A tyrosine on a β-strand, with leucine and valine side chains nearby, marks this site on an outer membrane protein beta-barrel domain-containing protein from Polyangiaceae. The binder is a 71-residue minibinder with two helices. Every structure and binding outcome here comes from computation, with nothing measured.

Target sequence: MTPAPTGATPAGQTAAPPSAGPDAPIKVEPRYKGRTSRYITWDANIEGALGYSFEGDHHLSGFGRVRGGLLFVNEEDIQAPAFRAVGLTYEISEFTPATFGLQAEFLSLNSGAWIQAGAMIDIQPRPGFMLGAGLSLLGVEAQVRWSEGDGAFIAVYGKLRIPLGIIGVALRD

Starting binder: GLEELRRQFRKNMRRLIRNRDAYNVVKVLKAAFGGEADPEFDAALAALSAEYEEIMARLEELRRQIEEAEA

Computed backbone of the complex, before any changes:
């Protein structure tokens, strides 16, 4: 009846808007959702990135990363949940075989927009922080790391973020 | 029973999350690799939109049934 064609119910709503289709915000009346609890599931992603590192010489840099952790969704408001995920990461790059991290991600299910923040350390060790932002598969990431002897350095990347829940998984649960 | 309704609700919430992720991924792939009118990408988006409508209808009905069972 909120006919969204909504996908959406133009049949139930009005003159029913195509605006409720794939590009429309997900709309659910909040009043009834107050009776259901928060939904928790798992989340996993593969990411790949290419960019530049400003450690010493400027040079091309890249990494591959997996992230796995928990996904928290409020059942009361699925339209644009202020989604929160917390996960652990493992990353390989051209200059270190292992970087471990802890990341938080805020994601809109409606638009696919996301932001990420996290801390990491590689095996040399070089501790660091990251910030990322993007839209669905595409994003950017900035890192700052502290290298023994060279101090802090920055790297910036273009990034692909691939949710594993839609890849390699049977579409029926 | 109420517990079965809640279980079905959680299943459909998981379906919704996957549907939205898939929809957003296909949109980006179409923008990156498809032409303005690419039938395969457009068909996939249409199928995901139809699934979204089904899932939302199921969630609304389940929510209503849960509310009745809790009253």
């Amino acid at each position: 009846m909120t006919p969204a064609p909504t996908g959406a119910t133009p049949a139930g709503q009005t003159a029913a808007p195509p605006s409720a289709g794939p590009d429309a915000p997900i709309k659910v009346e909040p009043r009834y959702k107050g009776r259901t609890s928060r939904y928790i599931t798992w989340d996993a992603n593969i990411e790949g990135a290419l960019g530049y590192s400003f450690e010493g010489d400027h040079h091309l840099s890249g990494f591959g990363r997996v992230r796995g952790g928990l996904l928290f969704v409020n059942e009361e408001d699925i339209q644009a949940p202020a989604f929160r995920a917390v996960g652990l990461t493992y990353e390989i790059s051209e200059f270190t075989p292992a970087t471990f991290g802890l990341q938080a991600e805020f994601l809109s299910l409606n638009s696919g927009a996301w932001i990420q923040a996290g801390a990491m350390i590689d095996i040399q060790p070089r501790p660091g922080f990251m910030l990322g932002a993007g839209l669905s598969l595409l994003g950017v990431e900035a890192q700052v790391r502290w290298s023994e002897g060279d101090g802090a350095f920055i790297a910036v990347y273009g990034k692909l973020r691939i949710p594993l829940g839609i890849i390699g998984v049977a579409l029926r649960d | 029973g109420l517990e079965e309704l809640r279980r079905q609700f959680r299943k459909n919430m998981r379906r919704l999350i996957r549907n939205r992720d898939a929809y957003n991924v296909v949109k980006v792939l179409k923008a990156a690799f498809g032409g303005e009118a690419d039938p395969e990408f457009d068909a996939a988006l249409a199928a995901l939109s139809a699934e979204y409508e089904e899932i939302m209808a199921r969630l609304e009905e389940l929510r209503r049934q849960i509310e009745e069972a809790e009253a």

At the outset, the binder's first helix runs past target Y39, L109 and L137, while its second meets target P22, I26 and Y32. Each variant is built from the best design so far, the incumbent, and compared with it.

What does A22P do in the binder's first helix? Predicted affinity decreases sharply. The alanine only grazes target I166, and with proline the complex cannot be modelled reliably. Proline lacks a backbone NH and probably disrupts the helix. The starting design remains the incumbent.

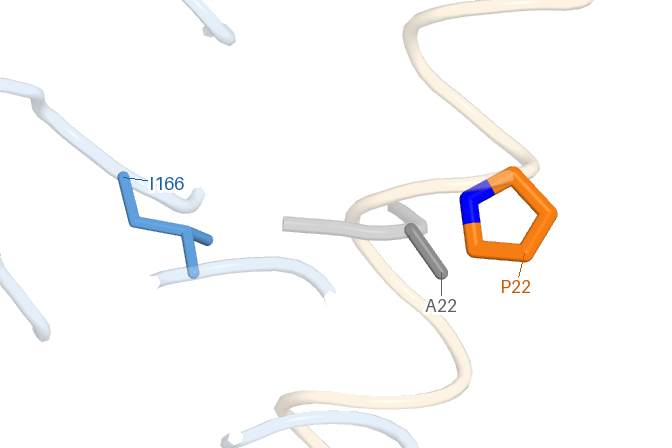
Binder A22P beside target I166, with the old side chain gray, the new one orange and the target blue. Here and below, any dashes link polar atoms that lie close in one sampled model; the description keeps to bonds found in a majority of the models.

How does V25A, in the same helix, fare? The predicted effect is positive, and this variant becomes the incumbent. Alanine keeps the backbone hydrogen bond to target S136 and the contact with L137, but gives up I166 as the binder repositions. A smaller side chain that favors helices may sit more comfortably against this target loop.

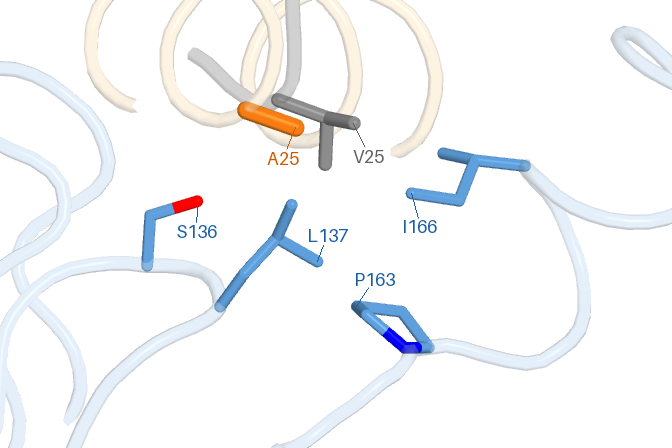
Binder V25A with target S136, L137, P163 and I166.

What about A25V together with L29V? Predicted affinity decreases, so neither is kept. Binder position 25 retains its contacts with target S136 and L137, while the shorter V29 hardly reaches L137 and the binder moves. Restored bulk at 25, lost reach at 29, or both could be responsible.

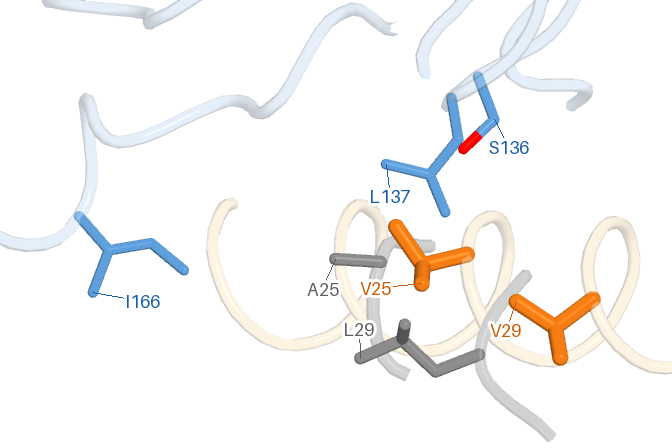
Binder A25V and L29V with target S136, L137 and I166.

What happens with F9K and E60K, one in each helix? Predicted affinity increases, and both are carried forward. Binder F9 only brushes target E75, whereas K9 forms a salt bridge with it in an adjusted pose. Binder position 60 loses a faint contact with target I26. The charge pairing is a plausible cause, though neither mutation is tested alone.

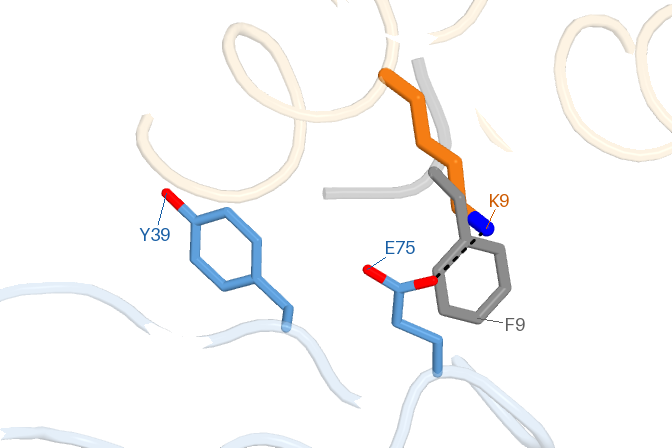
Binder F9K with target Y39 and E75.

Does A47K, in the second helix, matter? The predicted effect is neutral, and the incumbent stays. Neither alanine nor lysine makes lasting contact with the target, so the added charge apparently has no partner.

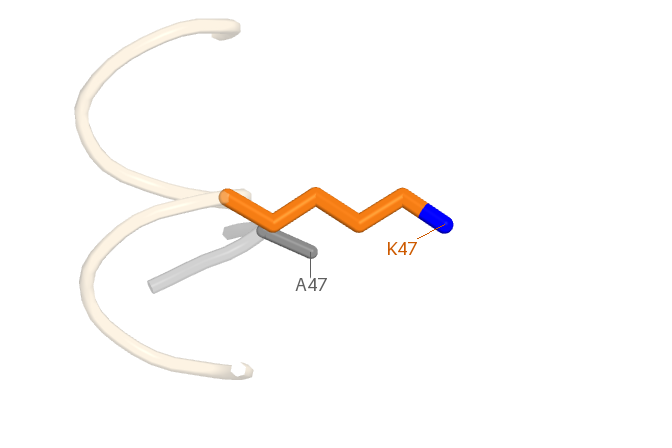
Binder A47K, with no target residue near enough to draw.

How do M13K, R14K and A22I fare together? The predicted effect is strongly negative, and all are dropped. Binder M13 lies against target Y39 and V73; K13 keeps Y39 but exchanges V73 for E75. Binder position 14 still skims target Y39 and T41, while binder I22 and I17 gain packing with target I166 and L109, respectively. A charge on the hydrophobic patch may outweigh those gains, but its role is not isolated.

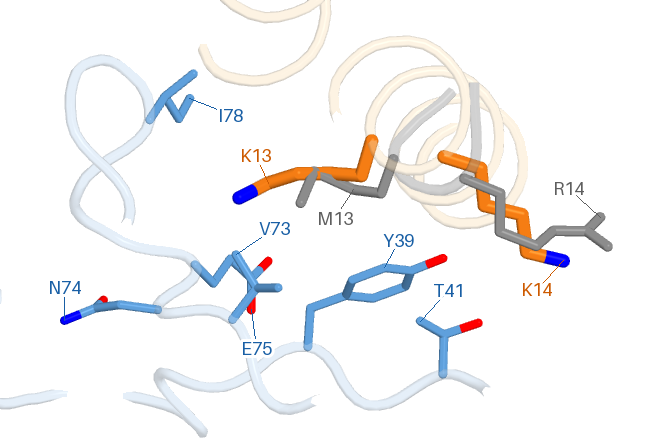
Binder M13K and R14K with target Y39, T41, V73, E75 and I78.

What follows from R10I with Y23F in the first helix? Predicted affinity decreases, leaving the incumbent in place. Binder position 10 still rests on target Y39, and neither ring at binder position 23 engages the target consistently. As the complex rearranges, binder R63 gains a salt bridge to target E75 and binder M56 loses target I78. These contacts offer no clear explanation.

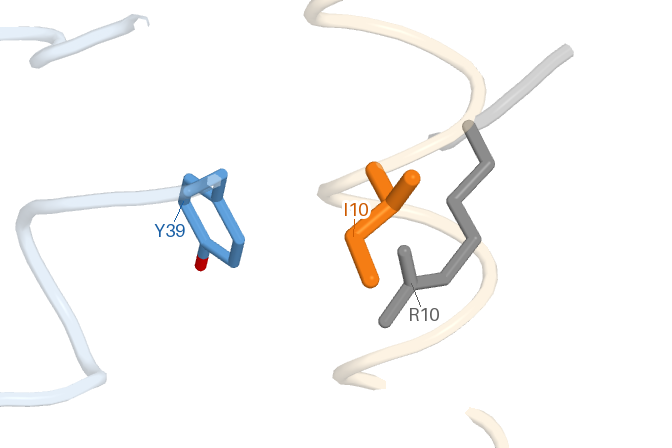
Binder R10I beside target Y39.

What does R20M do on its own? Predicted affinity is essentially unchanged, and arginine stays. It touches target L109, while methionine also reaches target P22 and I78. The binder resettles, bringing its I17 against target L109 and its Y52 against target G21. The extra packing yields no net predicted gain.

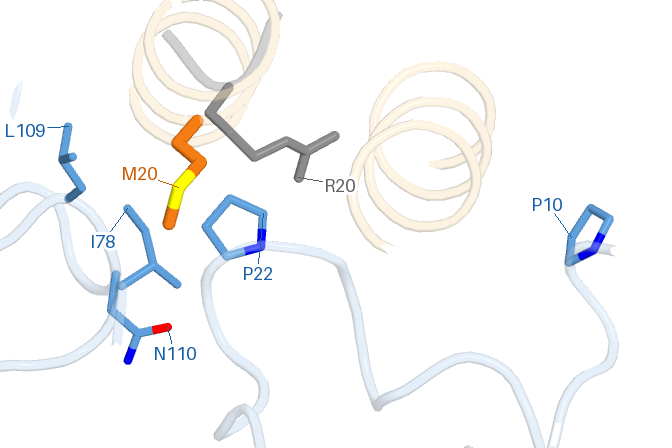
Binder R20M with target P22, I78, L109 and N110.

How does the first helix respond to I17Y and A25R? The predicted effect is severely negative, and the pair is discarded. In the incumbent, binder I17 nestles among target Y39, L71 and V73, and binder A25 sits against target S136 and L137. The variant has no dependable placement. Either larger side chain could crowd its site.

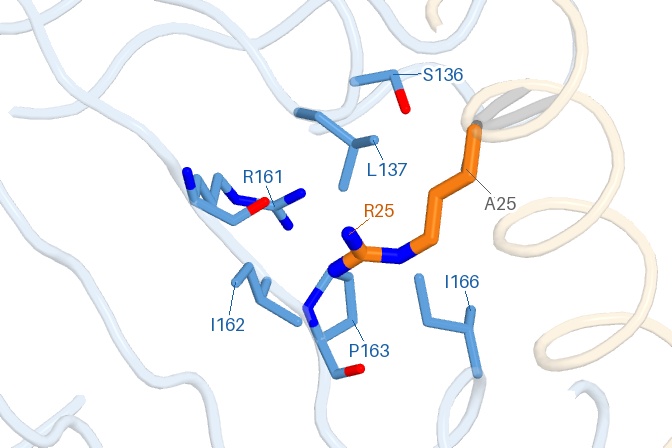
Binder A25R, laid onto the earlier design's pose, with target S136, L137, R161, P163 and I166.

What about R10N, S49A and E53N? The predicted effect is positive, and all three enter the incumbent. Binder N10 keeps the contact with target Y39. In the second helix, previously disengaged positions approach a target loop: binder A49 meets P22, and binder N53 brushes S19 and A20. In the new pose, binder R20 hydrogen-bonds to the backbone of target N110, and binder Y23 lies against target P22 and D23. Better seating may explain the gain, but no single mutation can claim it.

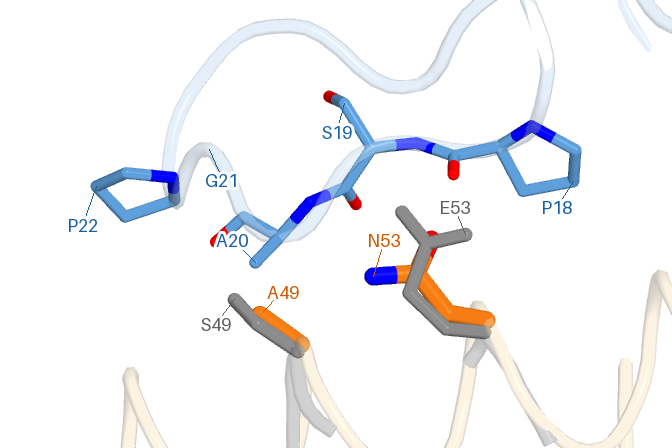
Binder E53N and S49A, with the old binder laid onto the new pose, near target S19, A20 and P22.

What comes of M13V, D21L and L29I in the first helix? Predicted affinity decreases steeply, and none is retained. Binder V13 keeps target Y39 but loses methionine's contact with E75. Binder L21 adds target I166 to its P163 contact, and binder I29 still meets target L137. Valine and isoleucine branch near the backbone and suit helices less well, which may contribute.

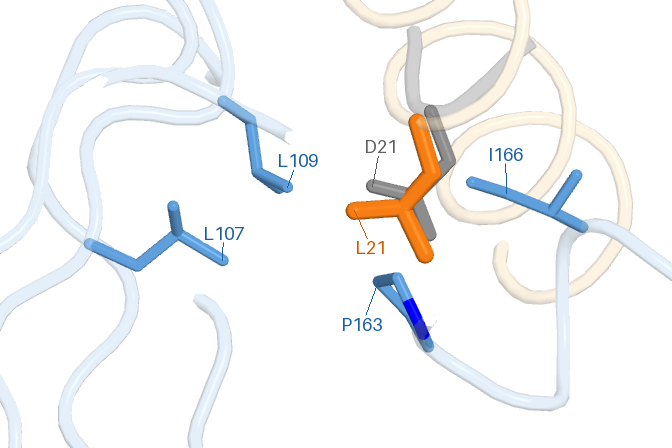
Binder D21L with target L107, L109, P163 and I166.

Do R18V and E67D make a difference? Predicted affinity holds about level, so the incumbent stands. Binder R18 grazes target I166, and valine adds only faint contacts with G165 and V169. Near the second helix's end, binder D67 trades a light touch on target Y32 for a salt bridge with R31. Such peripheral contacts may be worth little.

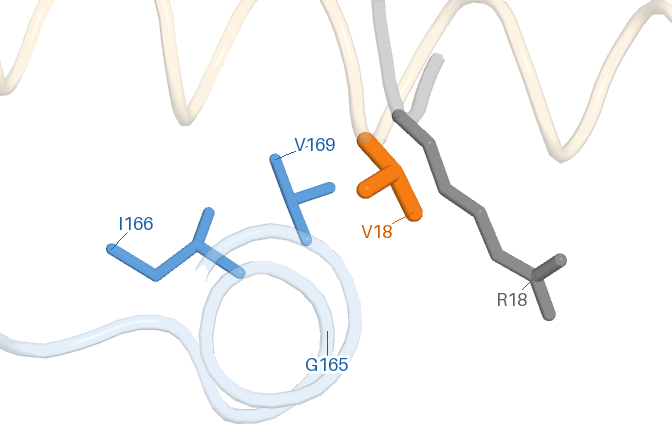
Binder R18V with target G165, I166 and V169.

What is the result of D21S with V28K? The predicted effect is strongly negative, and both are set aside. Serine loosens binder position 21's contact with target P163 and only skims I166. Binder V28 fits against target L135, S136 and L138, of which lysine keeps just L138. A charge among leucines is a likely liability, though the serine may share the blame.

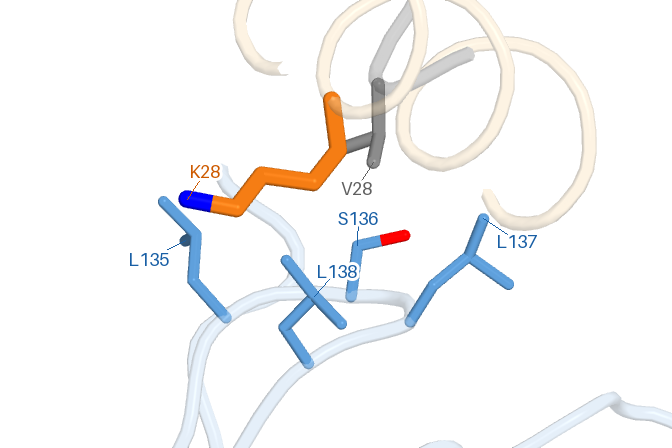
Binder V28K with target L135, S136, L137 and L138.

How do M13F, N24D and Y52F fare? Predicted affinity decreases greatly, and the incumbent is unchanged. There, binder M13 contacts target Y39 and E75, binder N24 hydrogen-bonds to the backbone of target L109 and touches G112, and binder Y52 grazes target I26. No trustworthy complex emerges for the variant. Aspartate lacks asparagine's hydrogen-bond donor and phenylalanine may crowd position 13, but the causes cannot be separated.

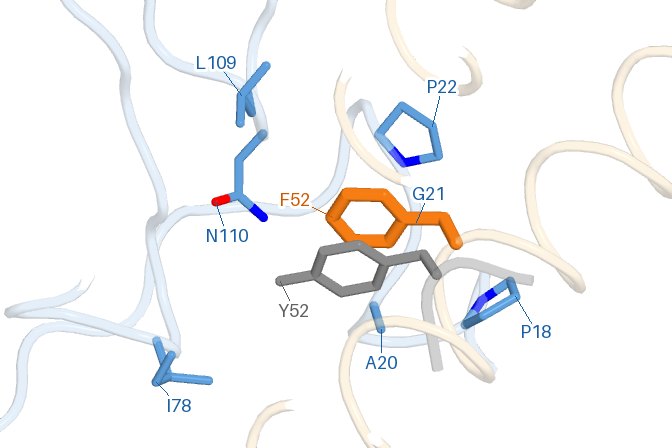
Binder Y52F with target A20, G21, P22, I78 and L109.

What happens with D21L, Y23V and Y52K? The predicted effect is negative, so these are not kept. Binder L21 retains target P163, while binder V23 loses target P22 and nearly loses D23. Binder K52 forms a salt bridge with target D23, hydrogen-bonds to the A24 backbone and meets I26. As the binder shifts, its A49 and M56 gain contacts with target D23 and I26, respectively. Its R20 leaves the target L109 and N110 backbone for D23, and its K27 loses that aspartate. The new contacts may simply displace better ones.

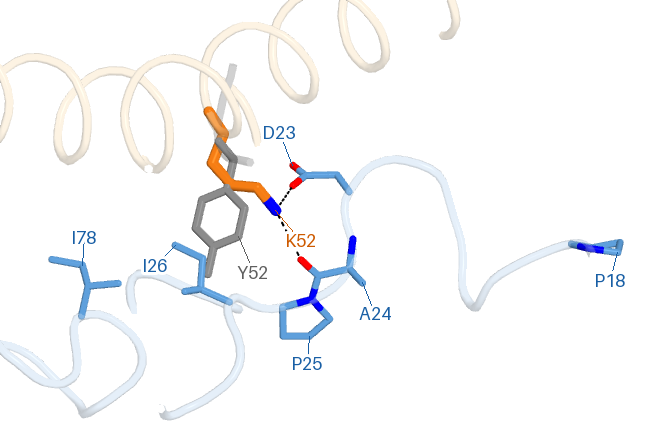
Binder Y52K with target D23, A24, I26 and I78.

What do K27V and R63Q do? Predicted affinity decreases, and the incumbent keeps both basic residues. Binder K27 and R63 form salt bridges with target D23 and E75, respectively, while neither replacement holds on to the target. Binder Y23 also loses target D23. The result suggests that at least one of these charge pairs matters.

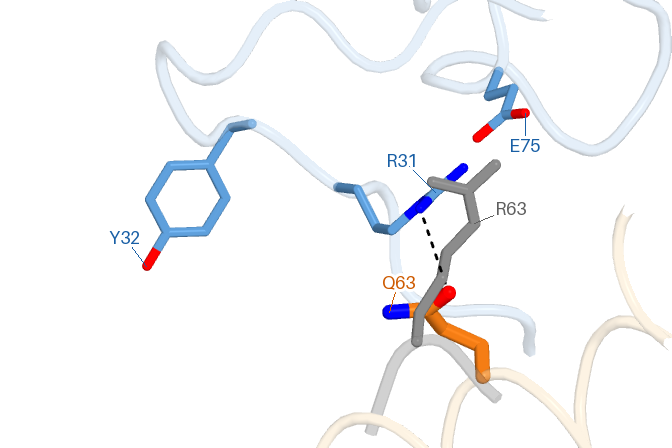
Binder R63Q with target R31, Y32 and E75.

And N10Y with A25D? The predicted effect is strongly negative, and neither is adopted. Binder Y10 still lies on target Y39. Binder D25 keeps alanine's contacts and adds hydrogen bonds to target S136 and the L137 backbone, while binder R18 gains target V169. The contacts alone do not explain the loss; partly burying a carboxylate may be costly, and the tyrosine may contribute.

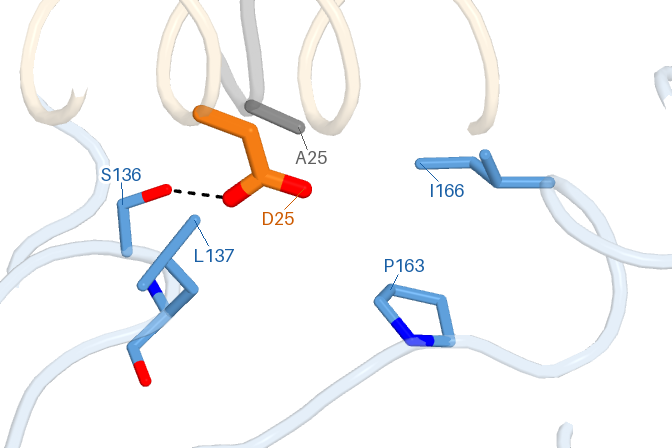
Binder A25D with target S136, L137, P163 and I166.

The best design overall carries F9K, R10N, V25A, S49A, E53N and E60K. Its predicted affinity is far higher than the starting design's, and its interface is modelled with confidence.

Final binder: GLEELRRQKNKNMRRLIRNRDAYNAVKVLKAAFGGEADPEFDAALAALAAEYNEIMARLKELRRQIEEAEA

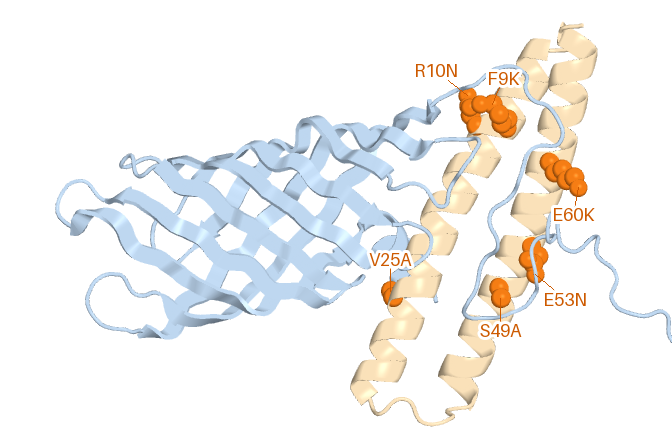
The whole final complex, with the target pale blue, the binder pale orange and side chains that differ from the start as orange spheres.

The predictions favor an unbroken first helix carrying most of the interface. Binder M13 and I17 cover the hydrophobic patch around target Y39, with N10 alongside, and binder L16 meets target I78. Binder A25, V28 and L29 offer uncharged, aliphatic surfaces to target L135 through L138. The clearest preference is at binder position 25, where alanine is predicted to beat valine; most other preferences rest on combined mutations.

Around these patches, the modelled interface favors hydrogen-bond donors for the target L109 and N110 backbone, supplied by binder N24 and R20, although methionine is tolerated at 20. It also favors positive charges at binder positions 9 and 63 for target E75, and at 27 for target D23. Binder Y23 and a small A49 meet target P22, and binder D21 rests on target P163.

The predictions argue against proline at binder position 22 and, less directly, against bulk or charge at 25, charge at 28, and replacing M13, I17 or N24. Added contacts alone do not ensure higher predicted affinity.